Antibody recognition of a mixed-charge surface on a Mutator family transposase

A surface that carries acids and bases side by side poses an awkward chemical problem. Each charged group that a binder buries gives up water and needs a partner in return, yet a side chain that attracts one residue may repel its neighbour. The site studied here, on a Mutator family transposase from Methylobacterium durans, was of this kind: a largely helical surface on which aspartates and a glutamate lay close to several arginines and a few valines. Everything said here about structures and binding was derived from computational prediction, not from measurement.

The target sequence, possibly a single domain of the protein, was: MTPATRCSRTIEHLSALTTSDVAHRVVQALDELEDAYPDRSDRVIAMEDVLQTFVRSRAGKERKAPFARFVYVTINRRLSVVR

The starting antibody Fv was: VH: DVQLQESGPSLVKPSQTLSLTCSVTGDSITSDEWSWIRKFPGNRLEYMGFVRLSGKAYYNPSLKSRISITRDTSKNQYYLDLNSVTTEDTATYYCANRELDYWGQGTLVTVSA VL: DIVLTQSPATLSVTPGNSVSLSCRASQSVSKYLHWYQQKSHESPRLLIKYASTLESGIPSRFSGSGSGTDFTLSINSVETEDFGMYFCQQDETSPYTFGGGTKLEIK

Predicted structure:
Amino acid sequence: MTPATRCSRTIEHLSALTTSDVAHRVVQALDELEDAYPDRSDRVIAMEDVLQTFVRSRAGKERKAPFARFVYVTINRRLSVVR
Amino acid sequence: DVQLQESGPSLVKPSQTLSLTCSVTGDSITSDEWSWIRKFPGNRLEYMGFVRLSGKAYYNPSLKSRISITRDTSKNQYYLDLNSVTTEDTATYYCANRELDYWGQGTLVTVSA
Amino acid sequence: DIVLTQSPATLSVTPGNSVSLSCRASQSVSKYLHWYQQKSHESPRLLIKYASTLESGIPSRFSGSGSGTDFTLSINSVETEDFGMYFCQQDETSPYTFGGGTKLEIK
Repeated sequence: MTPATRCSRTIEHLSALTTSDVAHRVVQALDELEDAYPDRSDRVIAMEDVLQTFVRSRAGKERKAPFARFVYVTINRRLSVVR
Repeated sequence: DVQLQESGPSLVKPSQTLSLTCSVTGDSITSDEWSWIRKFPGNRLEYMGFVRLSGKAYYNPSLKSRISITRDTSKNQYYLDLNSVTTEDTATYYCANRELDYWGQGTLVTVSA
Repeated sequence: DIVLTQSPATLSVTPGNSVSLSCRASQSVSKYLHWYQQKSHESPRLLIKYASTLESGIPSRFSGSGSGTDFTLSINSVETEDFGMYFCQQDETSPYTFGGGTKLEIK
């Protein structure tokens, strides 16, 4: 199982929770993903894969939901290569 | 507009701990990742490390046993502690975000007996 | 650690002339090479991101090119405000590193 797949599964699991620490745990999952790829070029590819997986997920399709907004903002901040 | 300001002592004695504060205004410290950079006499720049959104820190291996970068989100500040300093740690210290878009003005720290 | 070698160390130029500054990496940094300007008593200022992307608010006389290991910062028609230090910086591979700098000075 790749680090990107593990990260996507963790985010999916967190989407079903209602605890107050979900935002912190999303950030931790993304940090662990980045730690798995010491080179930026590899991290960007992995992060883009996680983003695209989330876009296609049930949780990601709820784009106005607070969880989905947080995940999109957080991933896009980390993918700031386009700006 | 995001602004960063370093504060702390300008003179530190050898073997002491150098402690600096970066105060961030214009945005929440939780909206970015934050770093410390230093510039030695002779114009050599060193990326010292950064703190992630989770609060986990990453350090340049050359400093790993001596450096600590922490943050206090309630004060919108983050910190540098550098232990066991020598005269070779004399430098201008900058705070900045991780990707170095925003820089503080820098603070000169001299390590001298 | 990735070593960034900047050349020349000092570049003397008459205002109005064009210059190119070199940054060579000891191994590939892909496009993750950035250029900064630092004038006396000021903080570094980001000029070029990702080898060739001009930062907002930076004059169009600045441009960057290259990928992998060889990078160039070009300044068309140098102005008196451009004198100072120029640094390249990579964030492809930790630890992130800076070049040794090129001093641009008036001839």

Antibody residues are marked HC (heavy chain) or LC (light chain) and numbered sequentially along each chain; unmarked residues belong to the target. In the starting model, HC R52 in CDR-H2 formed salt bridges with the acidic cluster of D31, E34 and D35. Meanwhile, LC Y32 in CDR-L1 and LC D91, LC E92 and LC T93 in CDR-L3 gathered around D39, R40 and S41. Each variant was made from, and compared with, the best design at that point, termed the template.

The first variant, HC Y58I + LC Y50L, was predicted to be advantageous. HC Y58 had hydrogen-bonded to D35, which the isoleucine only grazed. LC Y50 had hydrogen-bonded to R40 and rested against V81, whereas the leucine lay against R83, and HC E99 now made contact with V81. The tyrosine hydrogen bonds thus appeared dispensable, although the gain could not be assigned to either mutation. This variant became the template.

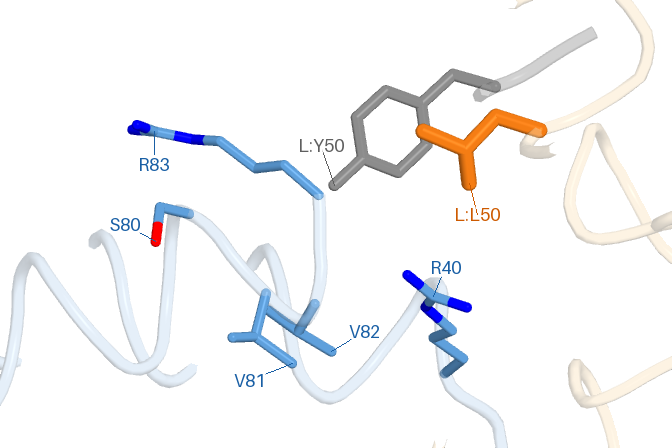
LC Y50L is shown near R40, V81 and R83, with the old side chain in gray, the new one in orange and target residues in blue. Only one of the repeated predictions is pictured each time, with dashes for its possible hydrogen bonds; the text goes by what most predictions agree on, which may be fewer bonds.

With LC K31Q + LC L50Y, predicted affinity fell. In the template, LC K31 donated a hydrogen bond to the backbone of R83, the same residue that LC L50 leaned on. The variant could not be placed reliably, so its own contacts were unknown, but both mutations may have loosened the hold on the target's C-terminal end. The template was kept.

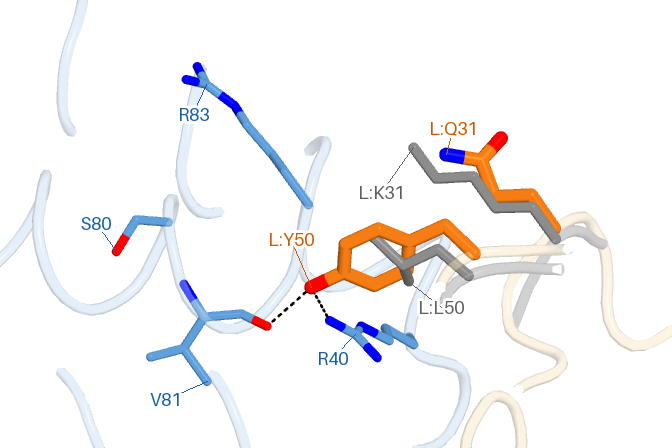
LC L50Y and LC K31Q are shown with R40, S80, V81 and R83.

The single mutation LC E92D produced a large predicted loss and was discarded. The glutamate had hydrogen-bonded to the backbone of R40 and to S41, despite lying near the like-charged D39. No dependable complex emerged for the aspartate. Holding the same negative charge on a side chain one methylene shorter may have spoiled the hydrogen-bond geometry without relieving the repulsion.

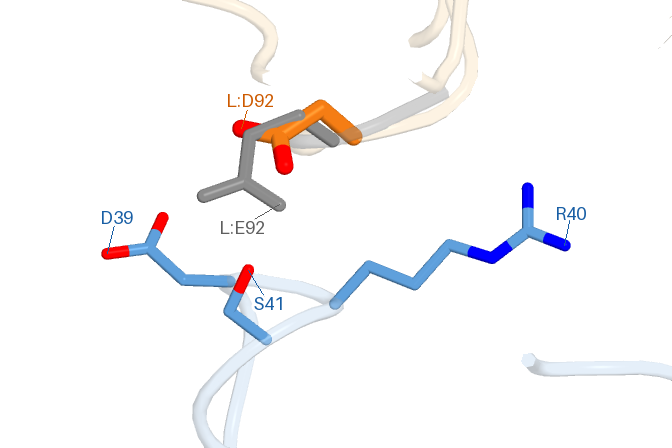
LC E92D is shown beside D39, R40 and S41.

HC R52Y + LC Y32L was much less likely to bind, by the model, and was set aside. Tyrosine could not supply the charge with which HC R52 had engaged the acidic cluster, and leucine lacked the flat ring that LC Y32 had laid against R40 and S41. Either change could have accounted for the failure to find a convincing binding mode.

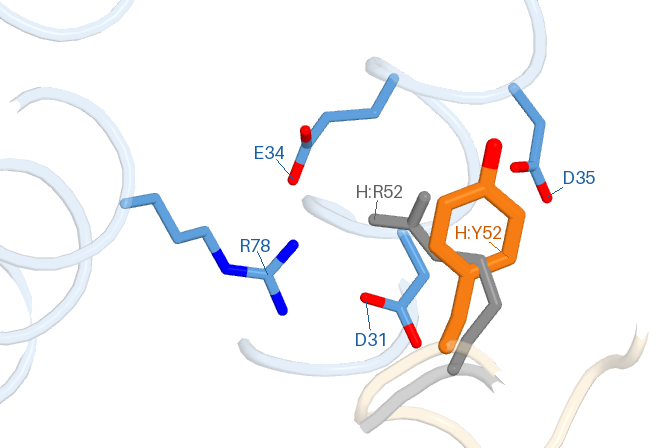
HC R52Y is overlaid on the earlier design's pose, near D31, E34, D35 and R78.

On its own, LC Y32D was predicted to be severely damaging, and the template stood. The tyrosine had covered R40 and S41, whereas the aspartate variant had no well-defined interface. An acid might seem a natural partner for R40, but that arginine was already paired with LC D91. The result suggested that this position served by providing a broad packing surface, which a small, strongly hydrated carboxylate could not offer.

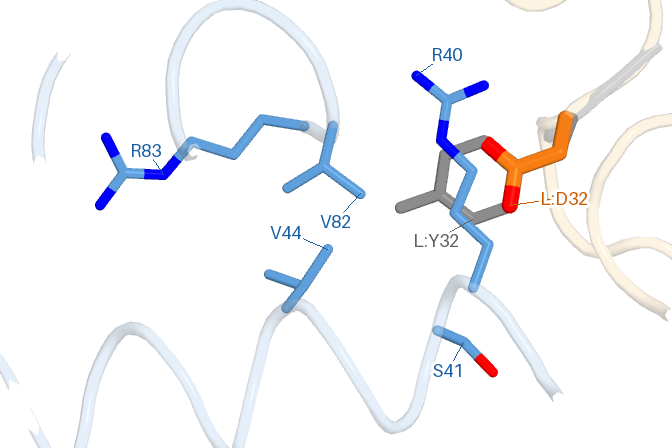
LC Y32D is superimposed on the earlier design's pose, with R40, S41 and V44 among the residues drawn.

Predicted affinity fell sharply with HC S54K, which was not retained. The serine had hydrogen-bonded to D31 and sat against Q28. Although lysine would complement D31 in charge, the model gave no trustworthy arrangement for it. A small hydroxyl-bearing residue probably fitted this close approach to the helix better than a long, flexible cation.

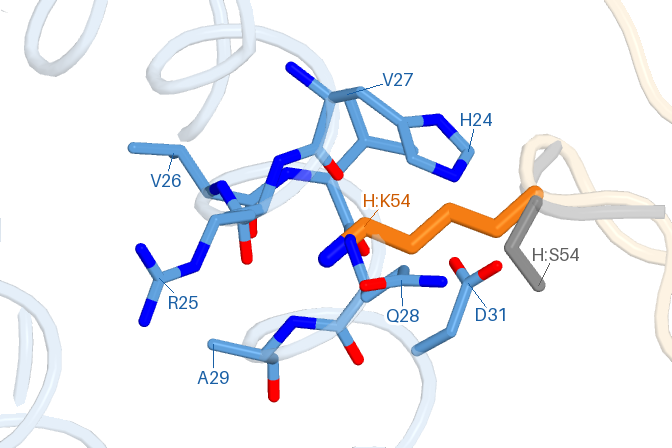
HC S54K is laid onto the earlier design's pose beside the target segment that includes V27, Q28 and D31.

The combination LC Y32F + LC D91Y + LC T93L was predicted to impair binding greatly and was dropped. It removed the carboxylate through which LC D91 paired with R40, the hydroxyl of LC T93, which had hydrogen-bonded to D39, and the hydroxyl of LC Y32. The resulting contacts were uncertain. Loss of the polar partners for R40 and D39 was a plausible cause, but the mutations could not be judged separately.

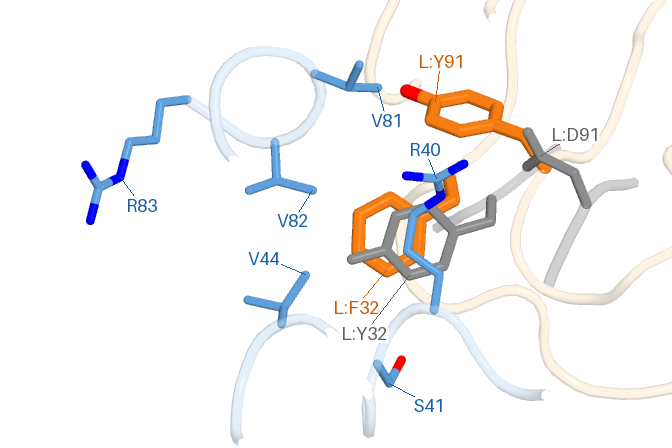
LC Y32F and LC D91Y are shown with target residues including R40, S41 and V81.

HC L53F gave a predicted gain and was carried forward. The leucine, which had touched V27 in the starting model, lay against R78 in the template, and the phenylalanine kept that partner. An aromatic ring offers arginine a wider surface and the possibility of a cation–π interaction, which may explain the improvement. The neighbouring HC R52 also changed contacts, losing its salt bridge to D31 and its packing against E34 but escaping the like charge of R78.

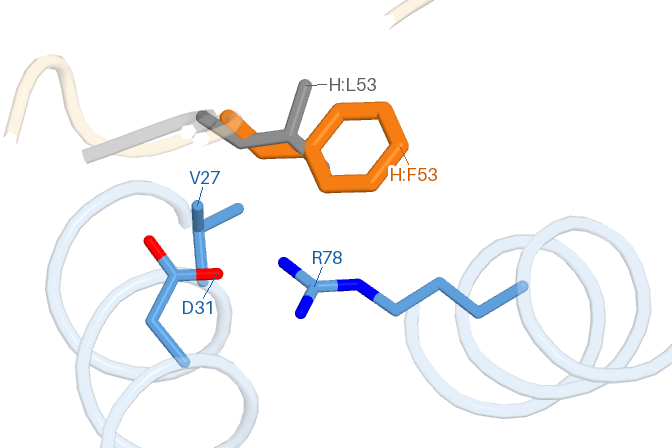
HC L53F is shown with V27, D31 and R78.

For LC Y32Q + LC E92N, the outcome was a large predicted loss, leaving the template unchanged. Both original residues had engaged R40 and S41, the tyrosine by packing and the glutamate by hydrogen bonding, and the variant did not settle into a credible complex. Removal of the ring was a reasonable suspect in view of LC Y32D, although this pair alone could not establish it.

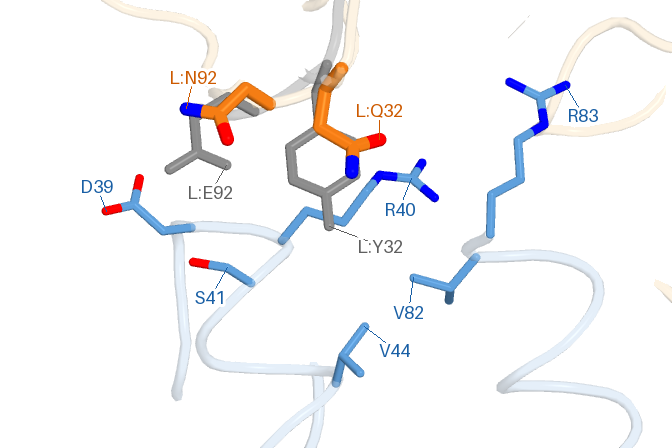
LC E92N and LC Y32Q are shown around D39, R40 and S41.

HC I58E + LC Y32F + LC E92N was predicted to improve binding greatly and became the template. Where the isoleucine had scarcely reached D35, HC E58 formed a salt bridge with R43, albeit near the acids E34 and D35. LC F32 preserved the packing against R40 and S41. LC N92 kept the main-chain hydrogen bond to R40 and the bonds to S41, while removing a negative charge from beside D39. In addition, HC R52 recovered its salt bridge to D31 and its contact with E34.

Better charge matching was a likely explanation, though no single mutation could be credited. Both light-chain mutations had appeared in unfavourable combinations, which illustrates why a failed variant does not condemn each of its parts. Asparagine is also about the size of aspartate, so shortening alone probably did not explain the result for LC E92D.

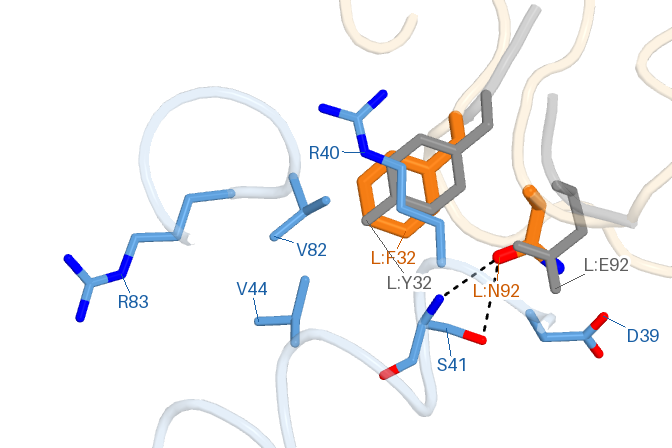
LC E92N and LC Y32F are shown around D39, R40 and S41.

Introducing HC F53E + LC S30Q + LC F32E made predicted affinity fall steeply, and the variant was rejected. HC F53 had by now spread across R77, R78 and V81, LC F32 covered R40 and S41, and LC S30 made only glancing contact with S41. No reliable structure was obtained with the new residues. The result was consistent with rings suiting these arginine-rich patches better than acids, since arginine presents a hydrocarbon stem and a flat face as well as a charge.

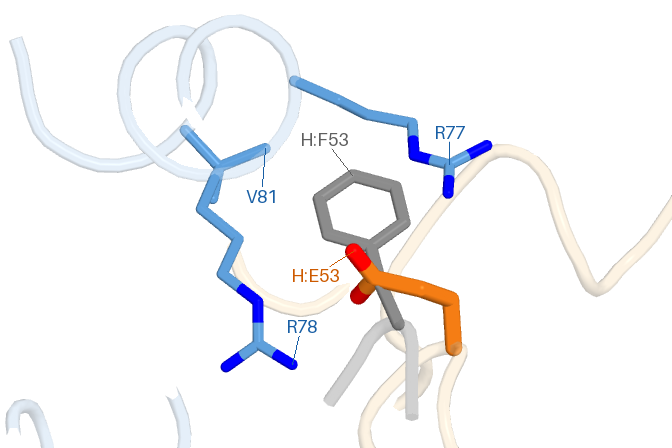
HC F53E is overlaid on the earlier design's pose, next to R77, R78 and V81.

The variant HC F53L + HC E58A + HC E99D was predicted to be strongly damaging and was not pursued. It reversed the earlier change to phenylalanine, removed the salt bridge to R43, and shortened the CDR-H3 acid that had reached R40 and V81. Its position on the target was unresolved, and several weakened contacts may have acted together.

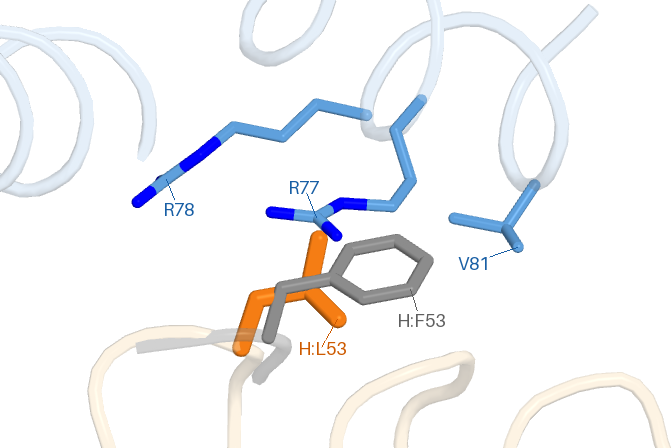
HC F53L is overlaid on the earlier design's pose, next to R77, R78 and V81.

By the model, HC R52H + HC E58Y + LC K31W was far less likely to bind, so the template was retained. HC R52 and HC E58 had formed salt bridges with the acidic cluster and R43 respectively, while LC K31 now only brushed R83. The new contacts could not be determined. Histidine is shorter than arginine and mostly neutral, and tyrosine is uncharged, so the loss of ion pairs was a likely contributor, though the bulky tryptophan could not be excluded.

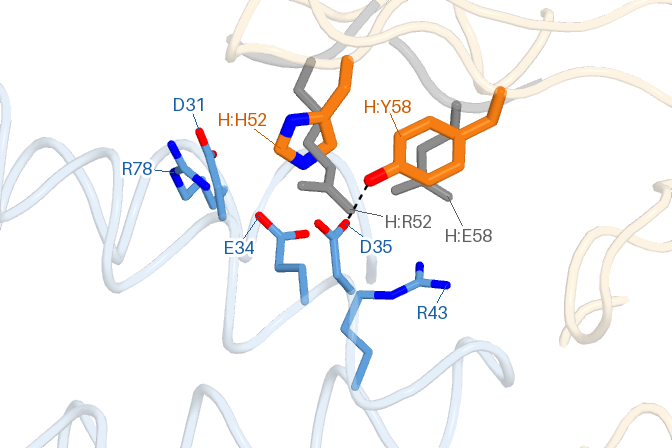
HC R52H and HC E58Y are shown with D31, E34, D35, R43 and R78.

HC R52Y + HC F53G brought a large predicted loss and was also discarded. These adjacent residues had linked the acidic cluster to the patch of R77, R78 and V81, and without them no convincing complex was found. Besides removing the ring, glycine may have made CDR-H2 more flexible.

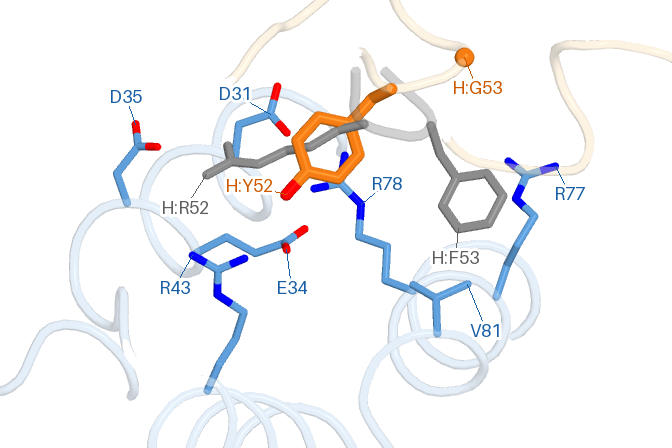
HC R52Y and HC F53G are laid onto the earlier design's pose, near D31, E34, D35, R77, R78 and V81.

With HC E33D + HC K56R + LC T93E, binding was predicted to be severely impaired, and none of the mutations was kept. HC E33 had lain near E34, HC K56 had rested on D31 and paired with D35, and LC T93 had hydrogen-bonded to D39. The variant's interface was too uncertain to interpret. Placing an acid beside D39 may have been repulsive, but the charge-preserving mutations altered reach and shape and could also have mattered.

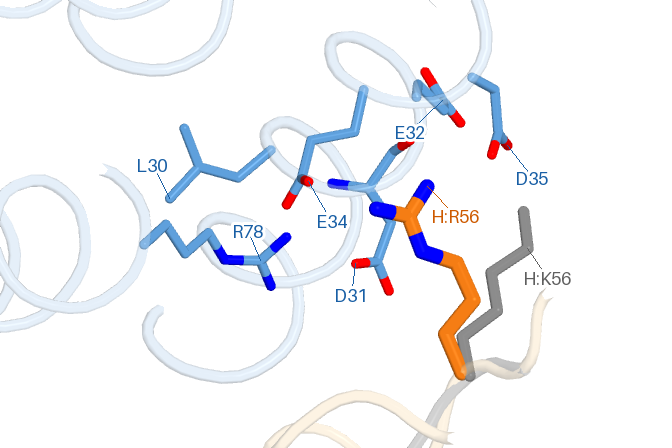
HC K56R is superimposed on the earlier design's pose, with D31, E34 and D35 among the residues drawn.

Predicted affinity rose with HC D101S + LC T53E, and this variant became the template. Neither position, in CDR-H3 and CDR-L2 respectively, touched the target consistently before or after mutation. The contacts therefore did not explain the gain.

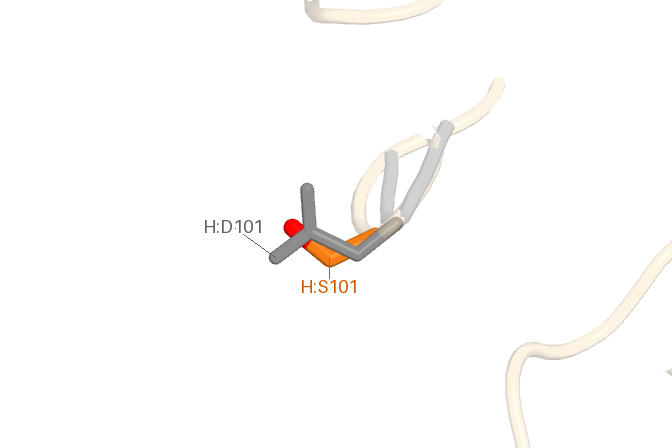
HC D101S is shown with no target residue close enough to be drawn.

HC R52H + LC D91Q was predicted to be highly damaging and was not adopted. The template's arginine had paired with D31, E34 and D35, and its aspartate with R40. With largely neutral residues in their place, the antibody could not be positioned with confidence, presumably because salt bridges had been removed from both chains.

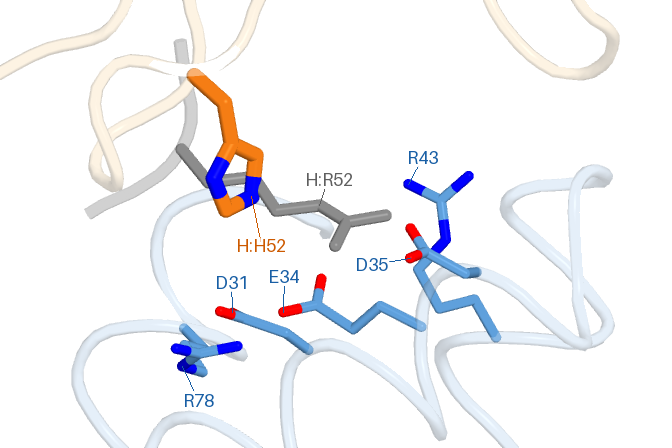
HC R52H is shown with D31, E34, D35, R43 and R78.

The best design overall was thus the template carrying HC L53F + HC Y58E + HC D101S + LC Y32F + LC Y50L + LC T53E + LC E92N. By the model, it was far more likely to bind than the starting antibody, and its interface was predicted with confidence.

Its sequence was: VH: DVQLQESGPSLVKPSQTLSLTCSVTGDSITSDEWSWIRKFPGNRLEYMGFVRFSGKAEYNPSLKSRISITRDTSKNQYYLDLNSVTTEDTATYYCANRELSYWGQGTLVTVSA VL: DIVLTQSPATLSVTPGNSVSLSCRASQSVSKFLHWYQQKSHESPRLLIKLASELESGIPSRFSGSGSGTDFTLSINSVETEDFGMYFCQQDNTSPYTFGGGTKLEIK

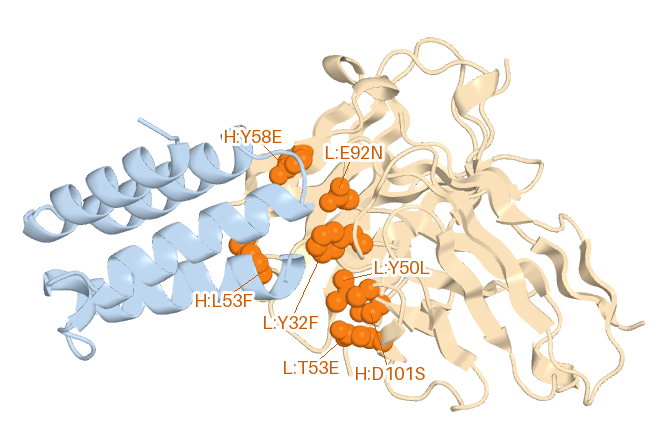
The whole final complex is shown with the target in pale blue, the antibody in pale orange and the side chains that differ from the start as orange spheres.

Taken together, the predictions favoured a binder that matched charge locally. The acidic cluster was met by HC R52 and HC K56, with the small HC S54 hydrogen-bonding to D31, while the acids LC D91 and HC E58 paired with R40 and R43. Aromatic rings were preferred at HC position 53, against R77, R78 and V81, and at LC position 32, against R40 and S41. A neutral amide at LC position 92 supplied hydrogen bonds without opposing D39. HC E99 lay against V81, although its earlier salt bridge to R40 was absent from the final model.

The predictions argued most directly against aspartate at LC positions 32 and 92 and lysine at HC position 54, each of which was tested alone. They also disfavoured every variant that replaced HC R52 or LC D91, though always alongside other mutations. On this surface, the models favoured keeping those salt bridges and avoiding the exchange of a well-fitted ring or small hydrogen-bonding residue for a charged one merely because an opposite charge lay nearby.